An antibody against this site on quinol monooxygenase YgiN faces a mixed chemical problem: the surface is largely helical, with acidic side chains that are costly to strip of water lying beside hydrophobic ones. All structures and binding outcomes here are computed, and none has been tested by experiment.

Target: MATVMGIARFVFHAGAVDEFTRLSRQCVQIVEQEDTGTTRYEVYLNADRTEAIVIEEYVDAAAFFDHLAHVGPDLMAAISKTGTLTGEVLGSPSADLRERLANAPVSLFAPHLRAIT

Starting Fv: VH: QVQLVESGGGVVRPGRSLRLSCAASGFKFRFRSMNWVRQAPGKGLEWVAYIANHGTATYYRDSVKGRFTISRDDSKNTLYLQMNSLRTEDTAVYYCARVLFDFQRPFSLSRAMDVWGLGTTVTVSS VL: DIVMTQSPLSLSVTPGEPASISCRSSQSLLDSKGGNFLDWYLQKPGHSPQLLIYLASNRFSGVPDRFSGSGSGTEYTLKISRVEAEDVGVYYCMQDREFPLTFGQGTKLEIK

A model of the two together, with the target as the first chain:
């Protein structure tokens, strides 16, 4: 069982931060009400409110894909209209995970070093 | 098994109302966007209305705007179409249809319809 | 509204022979990410429609590999490499690039 983390970066189109916030609140509600394996979902804005970072954590890849299924294409499309997205998925690579991410706007990073506390 | 079952069709005079229901089973209805699609006798498919999951949006073809209302009750796994001020041109078989989620391409924005009901017949005649 | 035009509207095919159906849109169905928002459905006689192809070329689960979709922008093609008796019915393309969602007129496929 391998934890999956995600980092998503949005650079907003002019004036789109309020719409992004409205749509992201729906994603937060999905995490709280529907997801069972999402362990972290946090949205951060830069000081001038032109960019966001979303930090996500899932108990495994199945939980990550369940979250995407809960969101669905309409909410994903609406969020995509608010800005330019880049992102990273952090977790142990598998052929299945790589294949499912092949057309996604994300890069996959494998575990390398970890401090244990 | 995944299933959609429409009901509520019937024969009515122009200007009357009908409410169609679509009962969903075998999947988590609340996460899926849904459509109504109709087919007049001997004619092709015609999209009628769309409702997003999580209540984010509804859309209608122009010819039904203001007369039809699509809605959903996620606690009952049921999709509805309230049809008011019915016209003879609304005569058709009405299908409910589920929007695809592609587990192999989870970031896909496709709105293809992967599961269809059997349809319910609405006849509007004088 | 995006108008979808299919050709031919009727097709009579000898079993085992290939078939090809074209679909043209009045506007590009390509989005900024390179997706082609064109789907294909089959409605067999007396049945509800069933999905065959989505995003122009992706075969839906359980659809035989003799069905293939291709095209980009405004022109799309559905091909059946060897027509079988169960392929009889009406084929529809649909665009899902923007609302309202719109279907082509349909192409009736019959066996000679």
């Amino acid at each position: 069982m391998a934890t999956v983390m995600g980092i998503a970066r949005f650079v907003f189109h002019a004036g789109a931060v309020d719409e992004f916030t409205r749509l992201s609140r729906q994603c937060v509600q999905i995490v709280e009400q529907e997801d069972t394996g999402t362990t972290r979902y946090e949205v951060y804005l830069n000081a001038d409110r032109t960019e966001a970072i979303v930090i996500e954590e899932y108990v495994d890849a199945a939980a990550f894909f369940d979250h995407l299924a809960h969101v669905g294409p309409d909410l994903m499309a609406a969020i995509s209209k608010t800005g330019t997205l880049t992102g990273e998925v952090l977790g142990s690579p598998s052929a299945d995970l790589r294949e499912r991410l092949a057309n996604a706007p994300v890069s996959l990073f494998a575990p390398h070093l970890r401090a244990i506390t | 098994q995944v299933q959609l079952v429409e009901s509520g069709g019937g024969v009515v005079r122009p200007g009357r109302s009908l409410r169609l229901s679509c009962a969903a089973s075998g999947f988590k209805f609340r996460f899926r966007s849904m459509n109504w699609v109709r087919q007049a006798p001997g004619k092709g498919l015609e999209w009628v209305a769309y409702i997003a999951n999580h209540g984010t949006a509804t859309y209608y073809r122009d010819s039904v705007k203001g007369r039809f209302t699509i809605s959903r009750d996620d606690s009952k796994n049921t999709l509805y179409l309230q049809m008011n001020s019915l016209r003879t041109e609304d005569t058709a078989v009405y299908y409910c249809a589920r929007v695809l989620f592609d587990f192999q391409r989870p970031f896909s924005l496709s709105r293809a319809m992967d599961v269809w009901g059997l349809g319910t017949t609405v006849t509007v005649s004088s | 509204d995006i108008v979808m035009t299919q050709s031919p509207l009727s097709l009579s095919v000898t079993p085992g022979e290939p078939a090809s159906i074209s679909c043209r849109s009045s506007q590009s169905l390509l989005d900024s990410k390179g997706g082609n928002f064109l789907d294909w459905y089959l409605q067999k006689p007396g049945h509800s429609p069933q999905l065959l192809i989505y995003l122009a070329s992706n075969r839906f689960s359980g659809v035989p590999d003799r069905f293939s979709g291709s095209g980009s922008g405004t022109e799309y093609t559905l091909k059946i490499s060897r027509v079988e008796a169960e392929d009889v019915g009406v084929y529809y393309c649909m665009q899902d690039r923007e609302f309202p969602l719109t279907f082509g007129q349909g192409t009736k496929l019959e066996i000679k």

Numbering runs sequentially along each chain. Binder residues are marked VH or VL, and unmarked residues belong to the target. Each step modifies the baseline, the best design so far.

The first step is VH Phe103Pro, in CDR-H3, where the phenylalanine only grazes Arg100. The predicted binding verdict is unfavorable. The variant cannot be placed reliably on the target, so contacts offer no explanation.

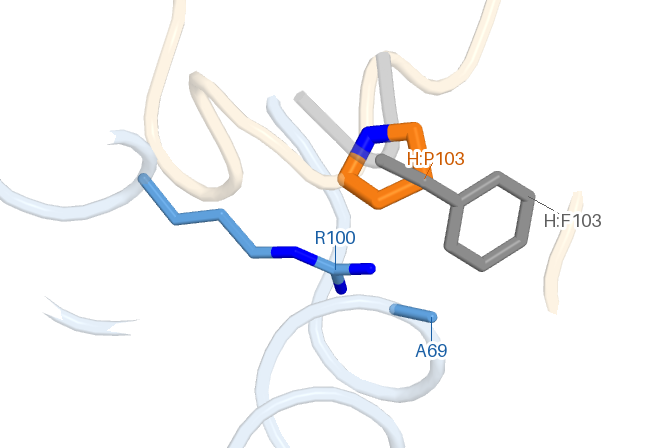
VH Phe103Pro is laid onto the baseline pose near Ala69 and Arg100, with the old side chain gray, the new one orange and target residues blue. Here and below, any dashes link polar atoms that lie close in one sampled model; some don't hold up in repeat predictions, and the text doesn't count them.

VH His54Ser comes with VH Arg111Asn. The CDR-H2 histidine rests on Ile30 and hydrogen-bonds to the His70 backbone, while the CDR-H3 arginine forms a salt bridge with Asp74. This variant is predicted to bind more weakly than the baseline. No dependable pose emerges, but both shorter side chains may fail to reach those partners.

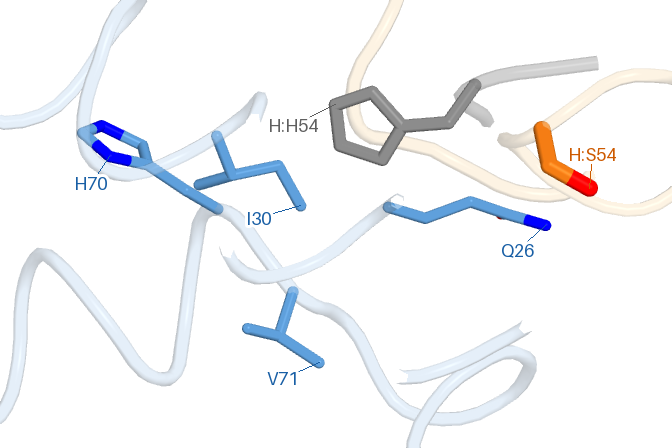
VH His54Ser is shown with Gln26, Ile30, His70 and Val71.

VH Ser33Lys and VH Phe103Asn replace a CDR-H1 serine hydrogen-bonded to Asp74 and the ring beside Arg100. Following these mutations, modelled binding is impaired. The pose is uncertain; lysine complements the aspartate's charge but may be too long for this position.

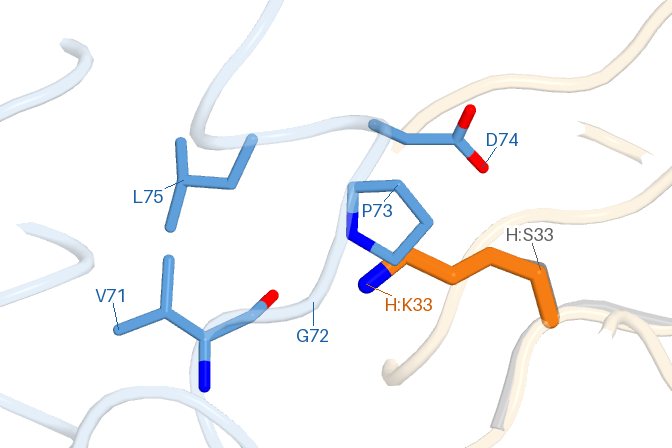
VH Ser33Lys is overlaid on the baseline pose beside Val71 through Leu75.

VH Phe31Ile and VH Tyr50Leu exchange two aromatics: one in CDR-H1 lying against Glu34 and His70, the other in CDR-H2 touching and hydrogen-bonding to Asp74. Together they make predicted binding weaker, and the starting design remains the baseline. The new contacts are unresolved, though neither replacement offers a flat ring and leucine has no hydroxyl.

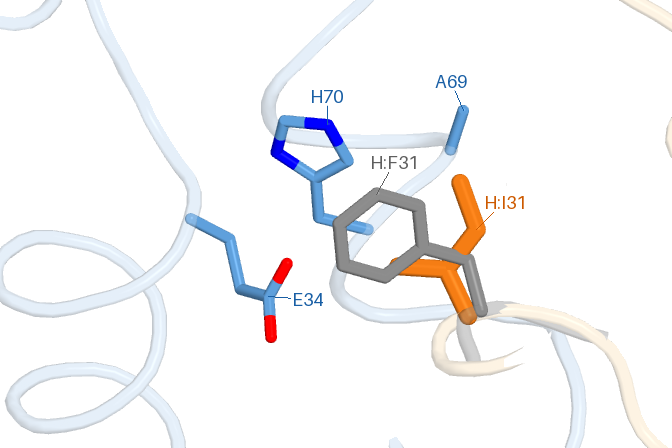
VH Phe31Ile appears with Glu34, Ala69 and His70.

VH Thr56Val and VH Ser108Val alter a CDR-H2 threonine without a stable partner and a CDR-H3 serine that brushes Pro73. With both installed, the binder is expected to be far superior, and it becomes the baseline. VH Val56 settles against Leu75, while VH Val108 still only brushes Pro73. The pose shifts, adding backbone hydrogen bonds between VH His54 and Gln26 and between VH Phe103 and Arg100. Covering the leucine plausibly helps, but neither valine is tested alone.

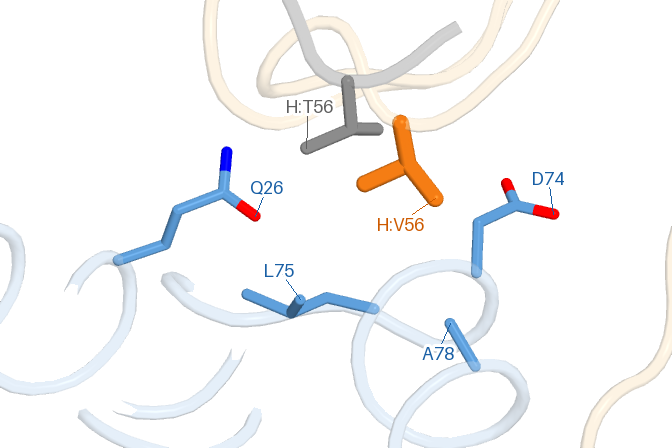
VH Thr56Val is shown with Gln26, Asp74, Leu75 and Ala78.

VH His54Tyr enlarges a residue that now contacts Gln26, Ile30 and the His70 backbone. Relative to the baseline, it seems to favor complex formation in the model and is kept. Tyrosine preserves the Ile30 and His70 interactions and trades the Gln26 hydrogen bond for packing, probably because its larger ring fills the space better. Nearby, VH Phe101 moves from Leu68 to Pro73, and VH Leu109 from Ala77 to Asp74.

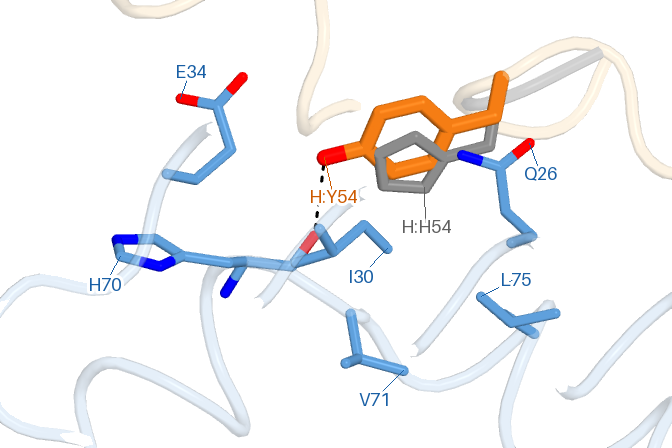
VH His54Tyr is drawn among Gln26, Ile30, Glu34, His70, Val71 and Leu75.

VH Phe103Pro is next paired with VL Gly35Asn. The phenylalanine now touches Ala69 besides its backbone bond with Arg100; the CDR-L1 glycine has no lasting contact. The computed verdict is favorable, and both mutations carry forward. VH Pro103 retains the backbone bond, and VL Asn35 hydrogen-bonds to Asn103, which also gains packing from VH Phe107 and VL Lys33. Since proline alone hurts the starting design, either the asparagine outweighs its cost or the shifted pose accommodates it.

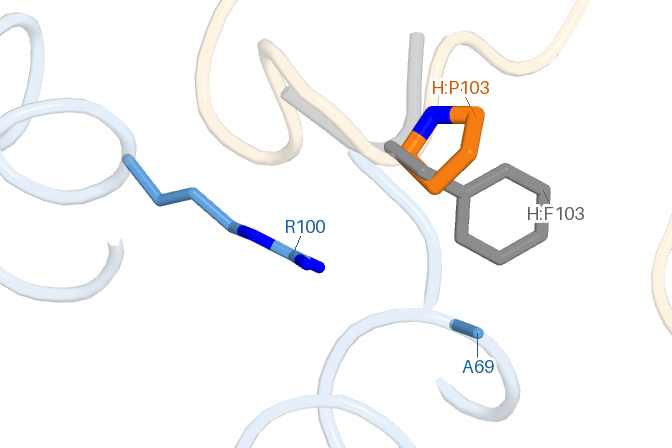
VH Phe103Pro is shown beside Ala69 and Arg100.

VH Pro103Phe and VH Val108Gly change the proline bonded to Arg100 and a valine that now leans on Asn103. The result is predicted to be a far weaker binder than the baseline. The restored ring reaches Phe65 and Ala69, but glycine makes no consistent contact, and VH Phe107 leaves Asn103. Both mutations free the backbone, so a looser CDR-H3 may be responsible.

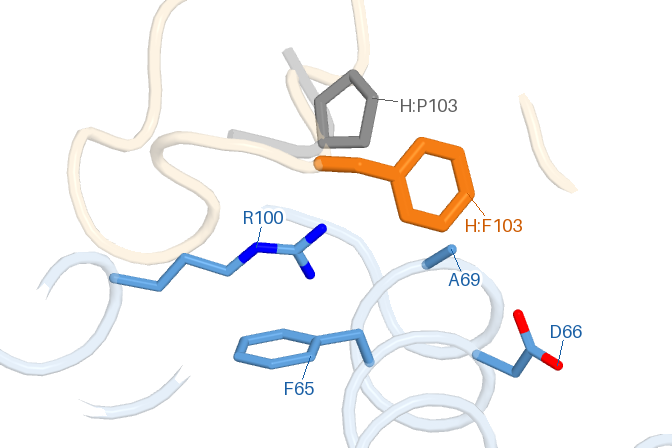
VH Pro103Phe appears with Phe65, Asp66, Ala69 and Arg100.

VH Val56Asn and VH Val108Leu replace the valines against Leu75 and Asn103, respectively. After this step, the modelled complex shows greatly impaired binding. Leucine still reaches Asn103, but VH Asn56 disengages, and VH Tyr54 loses Ile30 and its His70 bond. A polar amide probably suits Leu75 poorly, although the bulkier leucine could contribute.

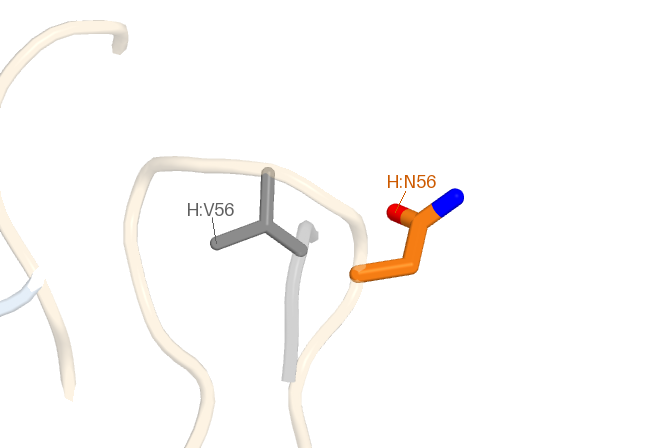
VH Val56Asn is shown with the old binder laid onto the new pose and no target residue close enough to draw.

VH Tyr50Arg and VH Gln104Tyr change a hydrogen-bond donor to Asp74 and a CDR-H3 glutamine skimming Asp96, Glu99 and Arg100. They make computed binding weaker. The arginine forms a salt bridge with Asp74 and the new tyrosine meets Arg100, but VH Pro106 loses Arg100, and VH Phe107 and VH Val108 lose Asn103. The gains apparently do not repay the disturbed packing.

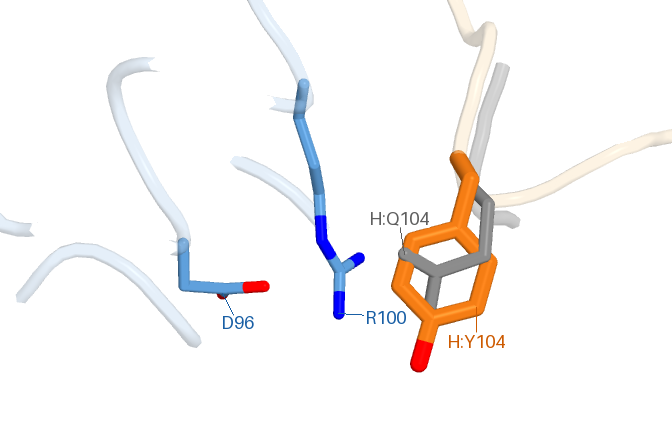
VH Gln104Tyr is drawn with Asp96 and Arg100.

VH Asn53Leu removes a CDR-H2 amide that now hydrogen-bonds to the Val71 backbone. With leucine installed, the binder is expected to be inferior. The new side chain only skirts Ala69 through Gly72, suggesting that this stretch of backbone needs a polar partner.

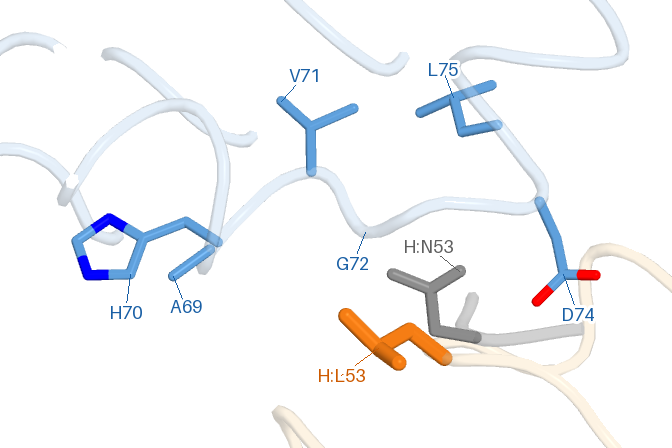
VH Asn53Leu appears with Ala69 through Gly72, Asp74 and Leu75.

VH Ser33Tyr replaces the serine bonded to Asp74 with another hydroxyl-bearing residue. Relative to the baseline, it is predicted to strongly disfavor complex formation. No trustworthy pose results, but crowding would fit both this outcome and the earlier lysine variant.

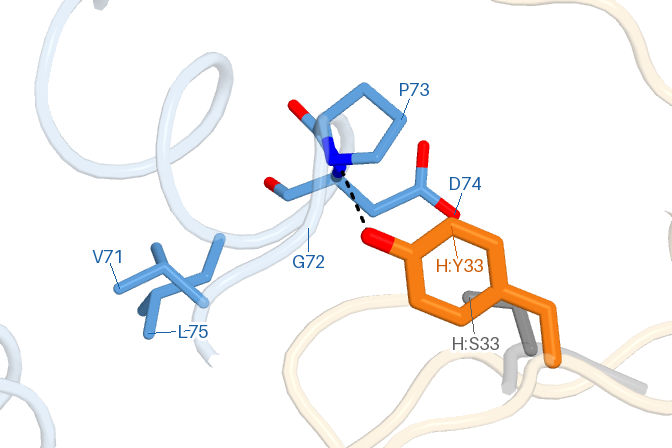
VH Ser33Tyr is shown beside Val71 through Leu75.

VH Tyr50Arg, again at Asp74, is combined with VH Phe107Leu, where the CDR-H3 ring nestles among Leu68, Met76, Leu101, Asn103 and Ala104. The predicted verdict is strongly unfavorable. Leucine keeps Leu68 and Ala104 and adds Val106, but gives up the others. VH Arg50 pairs with Asp74 while VH Arg111 loses its own salt bridge there. An underfilled hydrophobic patch and a disturbed polar network may both matter.

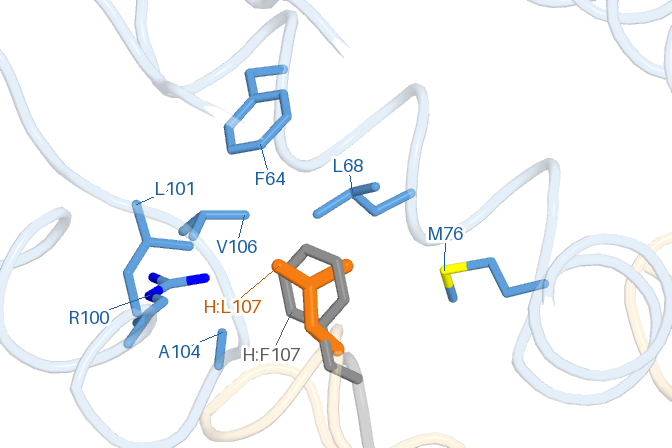
VH Phe107Leu is drawn among Phe64, Leu68, Met76, Arg100, Leu101, Ala104 and Val106.

VH Phe31Gly and VH Arg111Leu replace the ring against Glu34 and His70 and the charge paired with Asp74. This variant is modelled as a far weaker binder. Glycine makes no stable contact, and leucine scarcely reaches Asp74. New interactions, including a salt bridge between VH Lys28 and Glu34, seem unable to compensate.

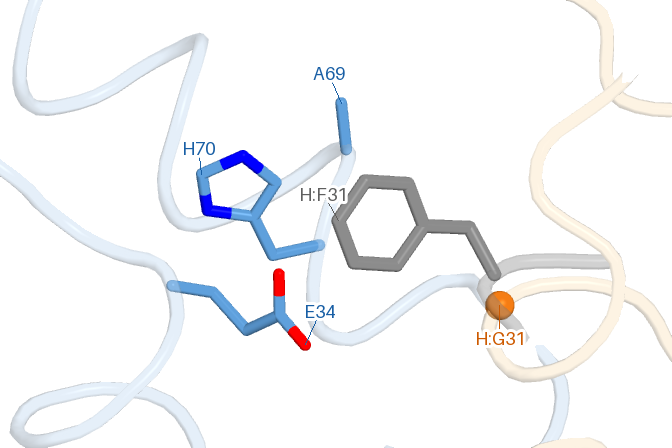
VH Phe31Gly appears with Glu34, Ala69 and His70.

The best design carries VH His54Tyr, VH Thr56Val, VH Phe103Pro, VH Ser108Val and VL Gly35Asn, and is predicted to bind far better than the start.

Its sequence: VH: QVQLVESGGGVVRPGRSLRLSCAASGFKFRFRSMNWVRQAPGKGLEWVAYIANYGVATYYRDSVKGRFTISRDDSKNTLYLQMNSLRTEDTAVYYCARVLFDPQRPFVLSRAMDVWGLGTTVTVSS VL: DIVMTQSPLSLSVTPGEPASISCRSSQSLLDSKGNNFLDWYLQKPGHSPQLLIYLASNRFSGVPDRFSGSGSGTEYTLKISRVEAEDVGVYYCMQDREFPLTFGQGTKLEIK

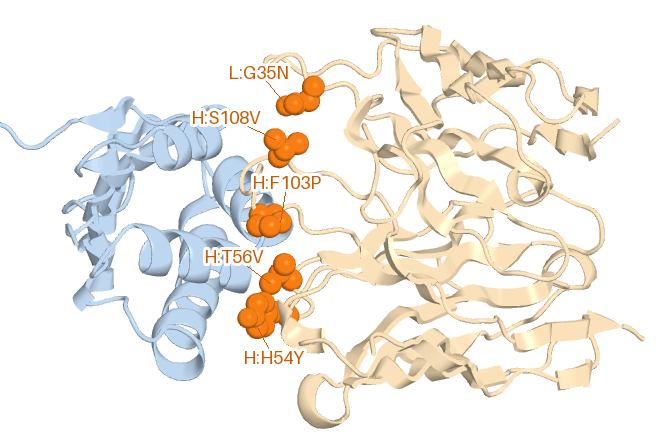
The whole final complex shows the target in pale blue, the binder in pale orange and side chains that differ from the start as orange spheres.

The predictions favor surrounding Asp74 with a small hydroxyl at VH 33, tyrosine at VH 50 and arginine at VH 111, while an amide at VH 53 meets the neighboring backbone. They favor aromatics at VH 31 against Glu34 and His70, at VH 54 against Gln26 and Ile30, and at VH 107 among Leu68, Met76 and Leu101. Valines suit VH 56 at Leu75 and VH 108 at Asn103, which also takes a hydrogen bond from VL Asn35; VH Pro103 is supported only in that company. Many of these preferences rest on paired mutations, so the clearest evidence concerns VH 33, 53 and 54. The models argue against bulk at VH 33, replacing polar partners with leucine, shrinking the aromatics at VH 31, 54 and 107, and accepting a new salt bridge at the expense of CDR-H3 packing.